# Fitting a minibinder to a DNA primase

A phenylalanine sits on a greasy helical surface of DNA primase from Methylococcaceae, and the starting minibinder gathered a cluster of side chains around it. The binder's second and third helices lay along that surface, reaching a second phenylalanine at the far end.

Target sequence: MADINNVLSRLDRVKRTGEGKWLAPCPAHNDKSPSLAIKEADNGNILIHCFAGCSVHEIVESINLTLADLMPDNPTFKKGSKPPKFNKYELFDRVLFESLILYLAIRQIFNNKPLSNEDLQRVKKAMEVIFDIKREVSR

Starting binder: MKLSEIKLSKRARKYLEKLEKEYGKMNIVEYFLGLIIFYSKKYSYKDLIEFLDDLKNMLEAVEKEAKRKFQ

Predicted starting complex, target first:
Amino acid sequence: MADINNVLSRLDRVKRTGEGKWLAPCPAHNDKSPSLAIKEADNGNILIHCFAGCSVHEIVESINLTLADLMPDNPTFKKGSKPPKFNKYELFDRVLFESLILYLAIRQIFNNKPLSNEDLQRVKKAMEVIFDIKREVSR
Amino acid sequence: MKLSEIKLSKRARKYLEKLEKEYGKMNIVEYFLGLIIFYSKKYSYKDLIEFLDDLKNMLEAVEKEAKRKFQ
């Protein structure tokens, strides 16, 4: 059963950064500063991303959870549903999540910790997503 | 970098000024997080457009500050 409180209770120094969004130090590597972004998606999935590059599998294992614990009890949803067009909440949530990725990267740079090539590629993706959304909504 | 040097919407600027009064002098990294938190509770299409504009300007300010610090 996906339960955001079950996940958050197993992490240290969790900071809420918005509705359904948190930061914490990643439990899968030895890091003092928050490098783990956590989001509770509208469909009940719990999304996590470690800026240091730990896999989701490594992260959940480190806190004695499984990948299934990040998903709703019934992973089969609206089969046959077409994706909604012009869903501003999905775009807004995407921009918020990508901006948290940028925040973590920027914080690391200003702490004199250079980004890995993998982190640089993730930042590039985040910027592209944000810029594409900005262009689309500004038409 | 001073908050006054960053182009921001009036609402976001007012929020960040309130935070700075409450928590003391903030740096560019803290301004960036504050901006994200401000918009995290907004839901309108107008808010999305405003957030994207503020985000672009904040990232430009981050770039300027990084050039000053790491030149």

Every structure and binding effect here was computed from a prediction of the interface, and none was measured. Each mutant was built on, and compared with, the parent sequence, meaning the best design up to that point. Substitutions are always in the binder, and residues numbered above 71 always belong to the target.

## 1. V29P + A66R

Val29, on the binder's second helix, touched the target's Tyr103, Arg107 and Phe110, while Ala66, on the third, touched Phe110. The predicted binding verdict was favorable, and this mutant became the parent sequence.

Pro29 traded Tyr103 for Ile106, while Arg66 only grazed Phe110. Proline's rigid ring may suit this spot near the start of a helix, though either substitution could have been responsible.

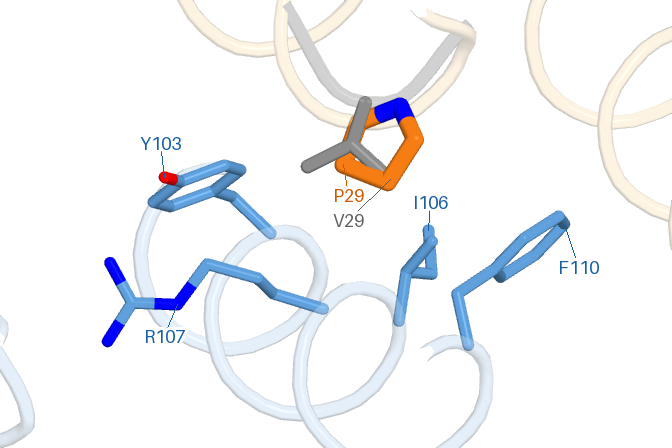
V29P beside target Tyr103, Ile106, Arg107 and Phe110, with the old side chain gray, the new one orange and target residues blue. Each close-up shows one of several predicted models, with close polar atoms joined by dashes; the text goes by what most predictions agree on, which may be fewer bonds.

## 2. I28V + F32V + L48I

In the binder, Ile28 brushed Phe110, Phe32 lay against Leu102, Tyr103 and Ile106, and Leu48 touched Phe92. With all three replaced, the forecast was severe impairment.

No reliable binding arrangement emerged. Valine has far less reach than phenylalanine, a plausible but unisolated cause.

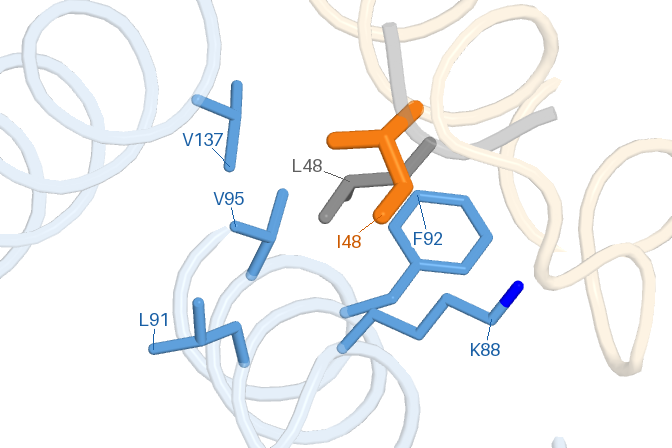
L48I near target Leu91, Phe92, Val95 and Val137.

## 3. F32L + L52V

Binder Phe32 spanned Leu102, Tyr103 and Ile106, and Leu52 met Val95, Ile133 and Lys134. Once both were shortened, the modelled interaction weakened sharply.

Leu32 kept only Tyr103, and Val52 sat against Ile130, Phe131 and Lys134. Both remained hydrophobic, so the trouble probably lay in size and shape.

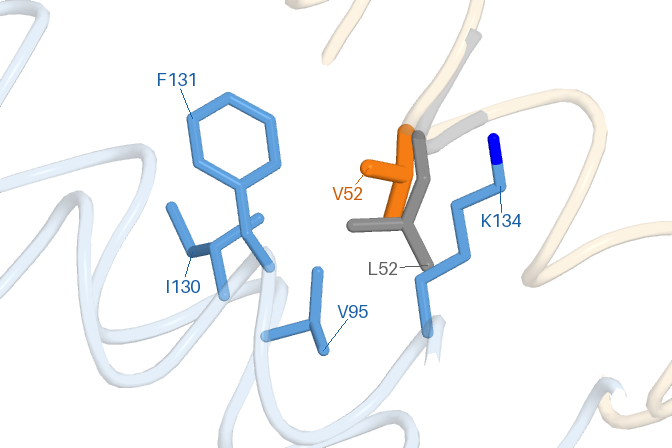
L52V with target Val95, Ile130, Phe131 and Lys134, the old binder overlaid on the new pose.

## 4. F32W + Y45W + F51L

Alongside Phe32, this mutant changed binder Tyr45, which touched Lys88 and Val137, and Phe51, which touched Phe92, Val95 and Leu96. Predicted affinity worsened greatly.

Trp32 kept its partners and added a hydrogen bond to the Ser99 backbone, Trp45 swapped Val137 for Leu91, and Leu51 kept its neighbors. Binder Leu59 lost Leu102 and Met127, suggesting that the new shapes disturbed packing nearby.

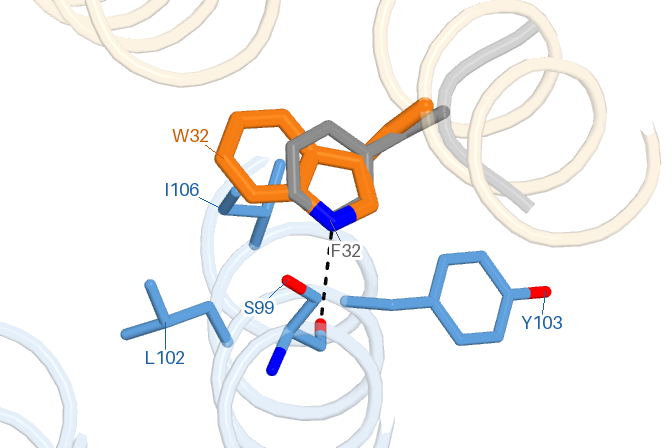
F32W among target Ser99, Leu102, Tyr103 and Ile106.

## 5. K56D

Lys56, on the binder's third helix, rested against the target's Lys134. Compared with the parent sequence, K56D was predicted to bind better, and it was carried forward.

Asp56 formed a salt bridge with Lys134, taking over from binder Asp53. Replacing a like-charged neighbor with an oppositely charged one likely explains the gain.

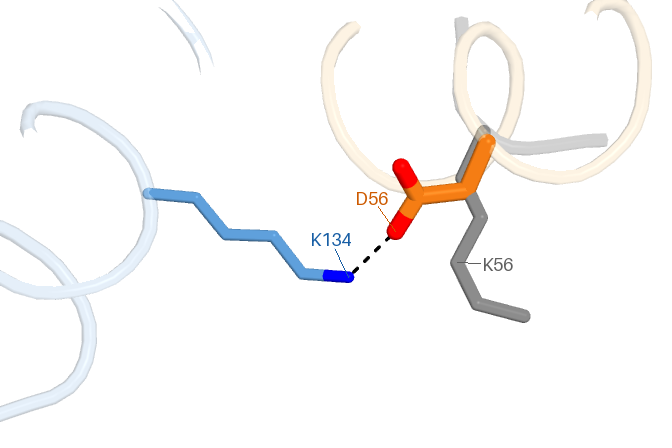
K56D next to target Lys134.

## 6. P29V + Y43K

Binder Pro29 now touched Arg107 and Phe110, and Tyr43, in the loop between the contacting helices, touched Tyr89. The computed verdict on this pair was unfavorable.

Val29 regained Tyr103, but Lys43 only skimmed Tyr89 and Phe92. The result fits a preference for proline at 29, although the loop substitution could also account for it.

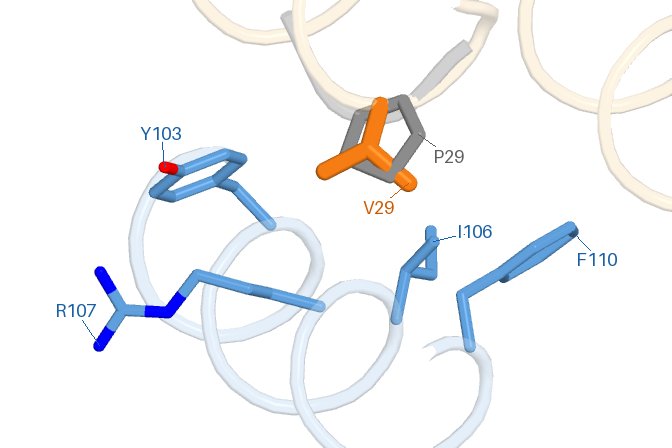
P29V beside target Tyr103, Ile106, Arg107 and Phe110.

## 7. L48Y

Leu48, early in the binder's third helix, leaned on Phe92. With tyrosine there, the prediction was a large impairment.

Tyr48 reached Leu91 and Val137 as well as Phe92, so the contacts alone do not explain the loss. Its polar hydroxyl may have been poorly accommodated among these greasy side chains.

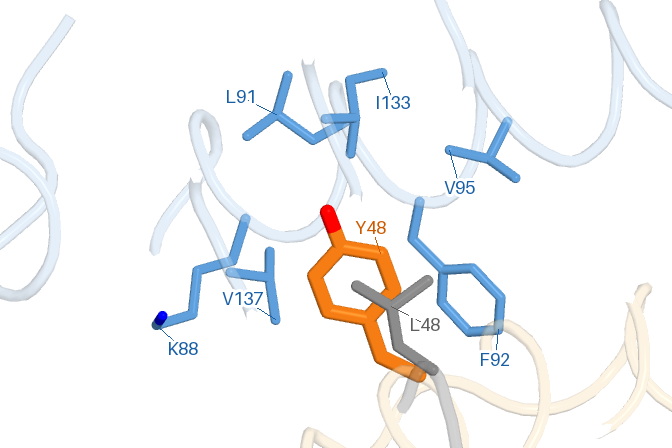
L48Y among target Leu91, Phe92, Val95, Ile133 and Val137.

## 8. Y31W + I37E + K42G

Binder Tyr31 and Ile37 had no consistent target partners, while Lys42 in the loop lay against Phe92. Once these substitutions went in, the predicted interaction became far weaker.

The binder had no dependable placement. Glycine removed a side chain from Phe92 and may have loosened the loop, but the blame cannot be divided.

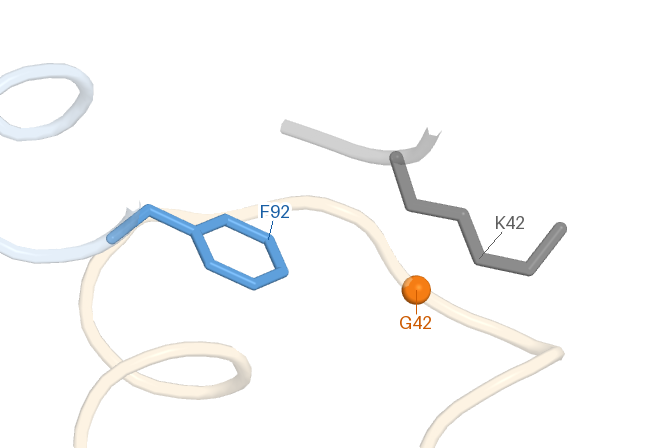
K42G near target Phe92, the mutant overlaid on the parent's pose.

## 9. Y43F

The binder's Tyr43 touched Tyr89, and this substitution removed just its hydroxyl. Expected affinity was roughly maintained, and the parent sequence stayed.

Phe43 made only glancing contact with Tyr89 and Phe92, suggesting that neither the hydroxyl nor close packing here mattered much.

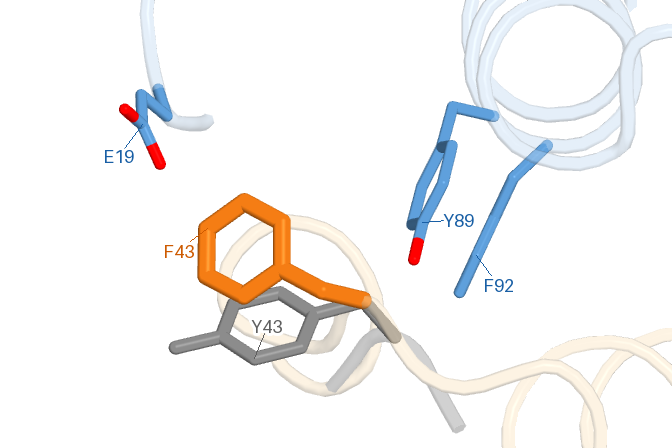
Y43F near target Glu19, Tyr89 and Phe92.

## 10. F32M + D56Q + R66V

In the binder, Phe32 covered Leu102, Tyr103 and Ile106, Asp56 paired with Lys134, and Arg66 now lay on Ile109 and Phe110. Against the parent sequence, this mutant was predicted to be far worse.

Met32 kept the same partners, Gln56 lost the salt bridge as binder Asp53 resumed it, and Val66 touched only Phe110. Giving up a ring, a charge and a long side chain may each have cost something.

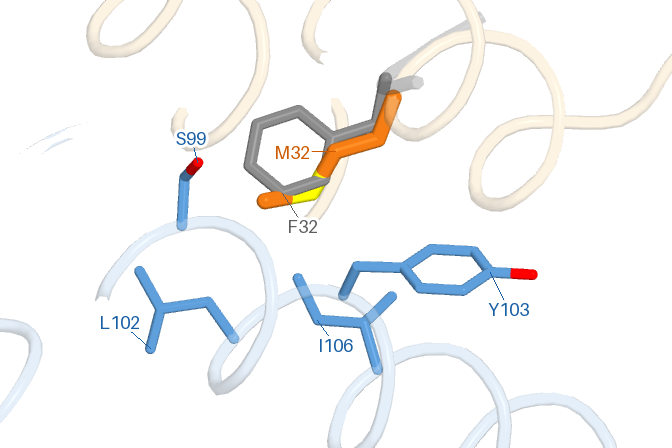
F32M among target Ser99, Leu102, Tyr103 and Ile106.

## 11. L59Y

Leu59, midway along the binder's third helix, packed against Leu102. For L59Y, the modelled verdict was strongly unfavorable.

Tyr59 found no lasting target contact. The larger, stiffer side chain probably could not fit the space that leucine filled.

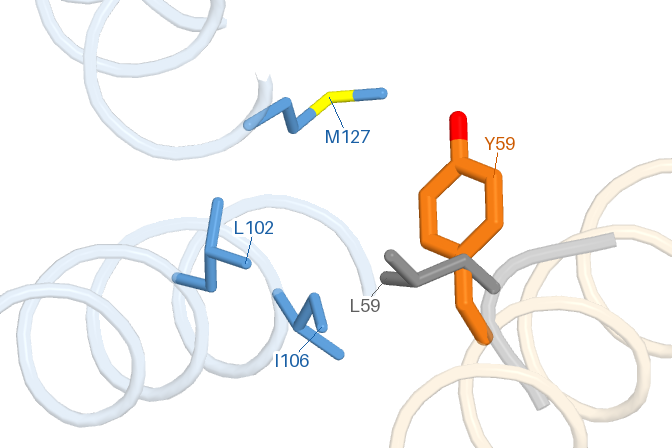
L59Y near target Leu102, Ile106 and Met127.

## 12. L55K + E65D

On the same binder helix, Leu55 touched Ile130 and Glu65 touched Phe110. With both changed, binding was expected to suffer badly.

No convincing complex was found. A charge at hydrophobic position 55 is the likelier culprit, though aspartate is also shorter than glutamate and less comfortable in helices.

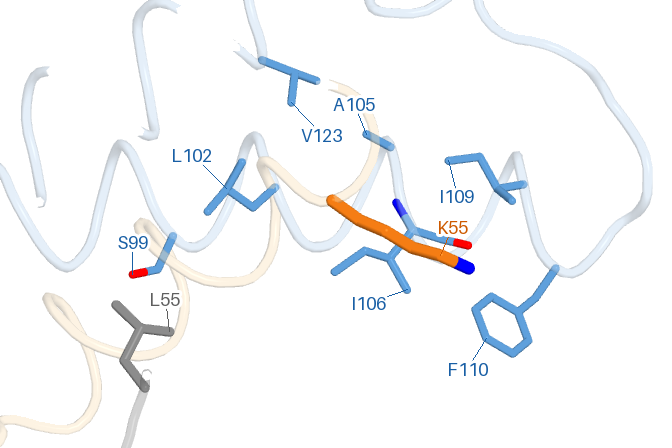
L55K with target Ser99, Leu102, Ile106 and Phe110, the mutant overlaid on the parent's pose.

## 13. Y39M + K69G

Binder Tyr39 rested on Phe92 and Lys69 on Phe110, at opposite ends of the interface. Once they were replaced, the computed interaction weakened greatly.

Met39 still met Phe92, but binder Asp47 and Phe51 no longer did, and Gly69 had no stable partner. Thinner coverage of both target rings may explain the drop.

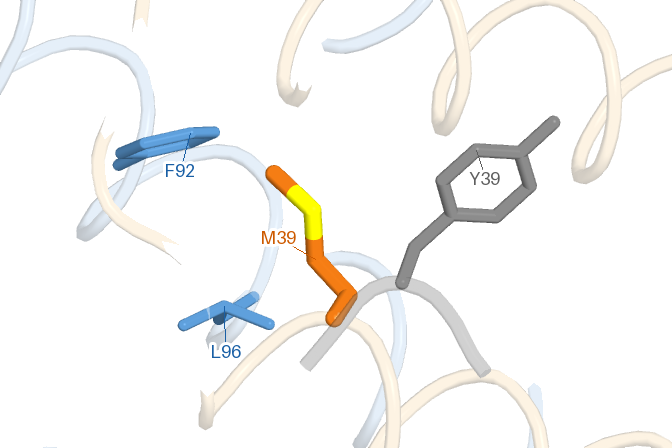
Y39M beside target Phe92 and Leu96.

## 14. G34A + D56E

The binder's Gly34 made no regular target contact, while Asp56 bridged to Lys134. Predicted affinity held about level, so the parent sequence was retained.

Ala34 stayed clear of the target, and Glu56 kept the salt bridge, joined by binder Asp53. Charge seemed to matter more than length at 56.

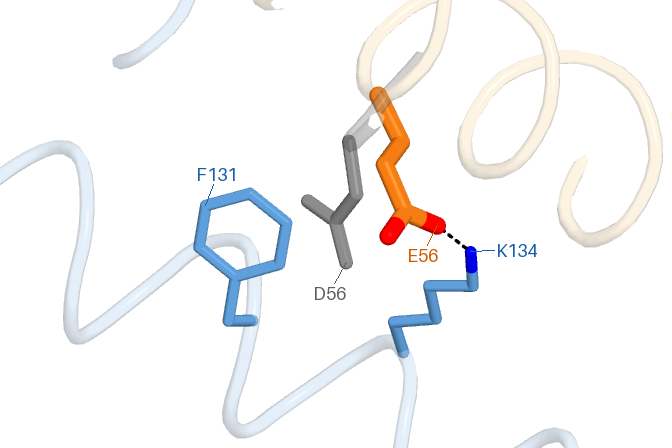
D56E near target Phe131 and Lys134.

## 15. L33Y + L48N + K69E

Binder Leu33, Leu48 and Lys69 touched Tyr103, Phe92 and Phe110, respectively. Relative to the parent sequence, predicted binding was much worse.

The binder shifted position. Tyr33 and Asn48 kept their partners, but Glu69 scarcely reached Phe110, and binder Lys42 and Tyr45 lost Phe92 and Val137, respectively. Polar asparagine in a greasy patch is one possible cause.

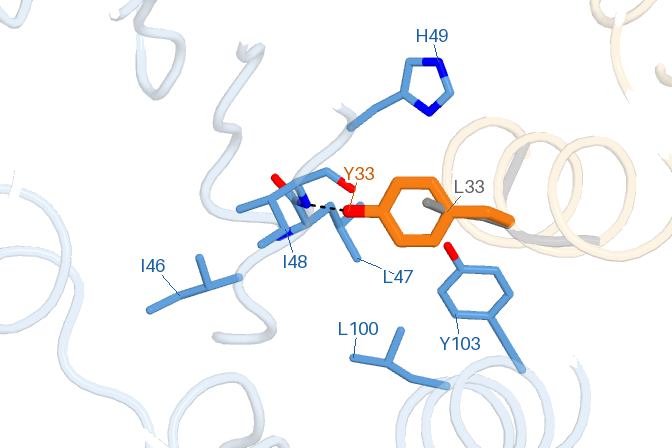
L33Y near target His49, Leu100 and Tyr103, the old binder overlaid on the new pose.

## 16. P29K + S44L + D47L

In the binder, Pro29 met Arg107 and Phe110, Ser44 brushed Phe92, and Asp47 packed against that same ring. The predicted verdict for the trio was heavily unfavorable.

The binder's position became uncertain. Lys29 may have been repelled by Arg107, or losing Ser44 and Asp47 may have unsettled the start of the third helix.

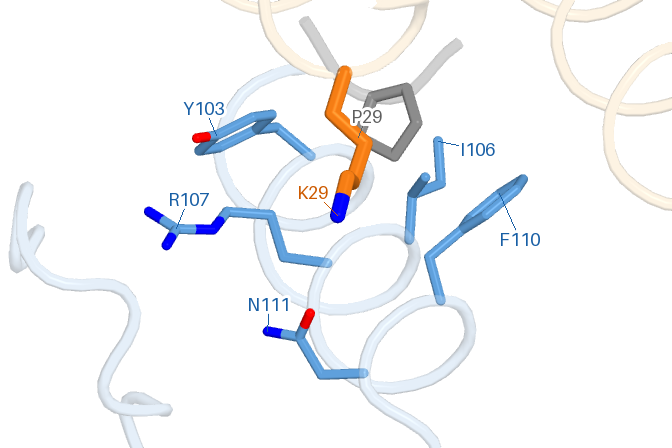
P29K beside target Tyr103, Ile106, Arg107 and Phe110.

## 17. L48S + L55Q + E65D

Binder Leu48 touched Phe92, Leu55 touched Ile130 and Glu65 touched Phe110. With these substitutions, the forecast was a major impairment.

No trustworthy arrangement appeared. Making two leucines polar probably undermined the hydrophobic face, although E65D, shared with mutant 12, could have contributed both times.

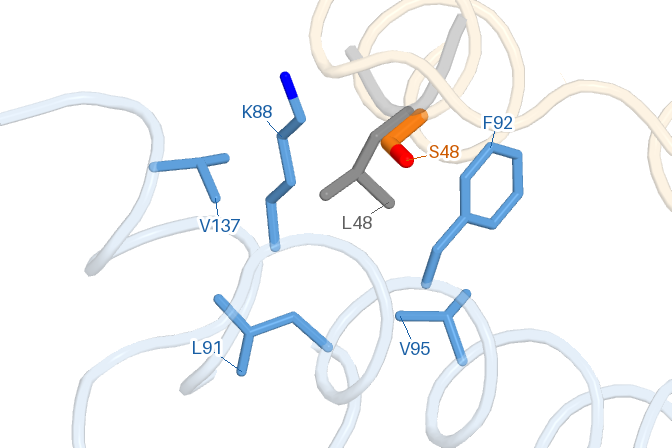
L48S near target Leu91, Phe92, Val95 and Val137, the mutant overlaid on the parent's pose.

## 18. I37E + Y43H + L48F

Binder Ile37 lacked a regular partner, Tyr43 touched Tyr89, and Leu48 touched Phe92. Once all three were substituted, the predicted interaction strengthened, making this the new parent sequence.

Glu37 formed a salt bridge with the target's Lys15, while His43 only grazed Tyr89 and Phe92. Phe48 nestled among Leu91, Phe92, Val95, Ile133 and Val137. The contrast with L48Y suggests that this pocket welcomes a ring without a hydroxyl, but no substitution here was tested alone. I37E had also appeared in mutant 8, so it was no guarantee of improvement.

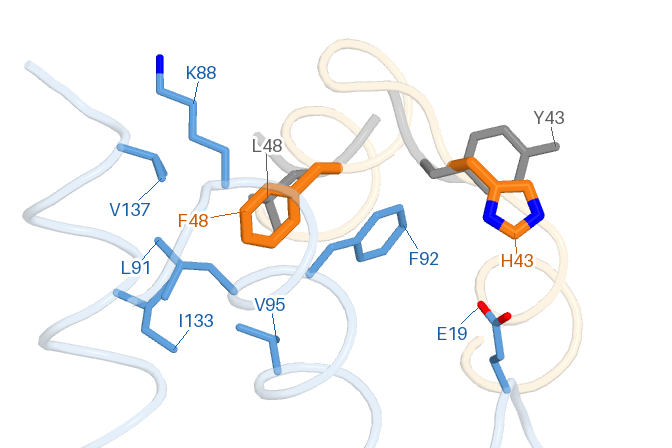
L48F and Y43H with target Leu91, Phe92, Val95, Ile133 and Val137.

## 19. I36A + F51V

Binder Ile36 lay against Ser99 and Leu100, and Phe51 against Phe92, Val95 and Leu96. Modelled affinity fell steeply.

No credible complex remained. Shrinking a central side chain on each contacting helix likely left gaps in the interface.

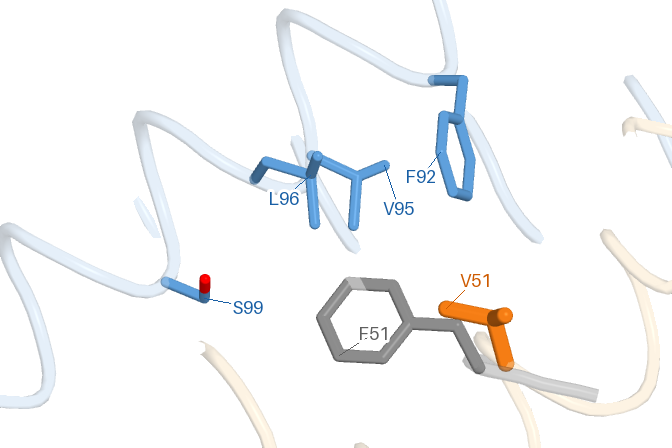
F51V near target Phe92, Val95, Leu96 and Ser99.

## What the target wants

The best design was mutant 18, carrying V29P + I37E + Y43H + L48F + K56D + A66R. It was predicted to bind far better than the starting binder, with a confidently modelled interface.

Final binder: MKLSEIKLSKRARKYLEKLEKEYGKMNIPEYFLGLIEFYSKKHSYKDFIEFLDDLDNMLEAVEKERKRKFQ

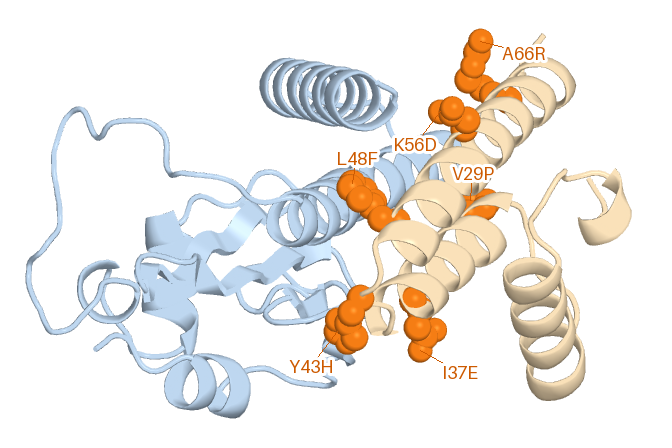
The final complex, with the target pale blue, the binder pale orange and side chains that differ from the start as orange spheres.

The predictions favor a continuous hydrophobic face. Around the target's Phe92, that means binder Tyr39, Phe48 and Phe51. Through the middle, it means Phe32 against Leu102, Tyr103 and Ile106, Ile36 against Leu100, and leucines at 52, 55 and 59. At the far end, Pro29 and the long side chains of Glu65, Arg66 and Lys69 surround the target's Phe110. Much of this evidence came from combined substitutions, so individual contributions remain uncertain.

At the edges, the predictions favor acids facing target lysines: aspartate or glutamate at binder position 56 for Lys134 and, more tentatively, Glu37 for the target's Lys15. Loop position 43 appeared more forgiving, accepting tyrosine, phenylalanine or histidine.

They argue against tyrosine at 48 or 59, each costly on its own. They also discourage polar residues at 48 or 55, glycine in place of contacting lysines, and smaller side chains in the center, especially at Phe32, where every replacement belonged to a mutant predicted to bind far worse.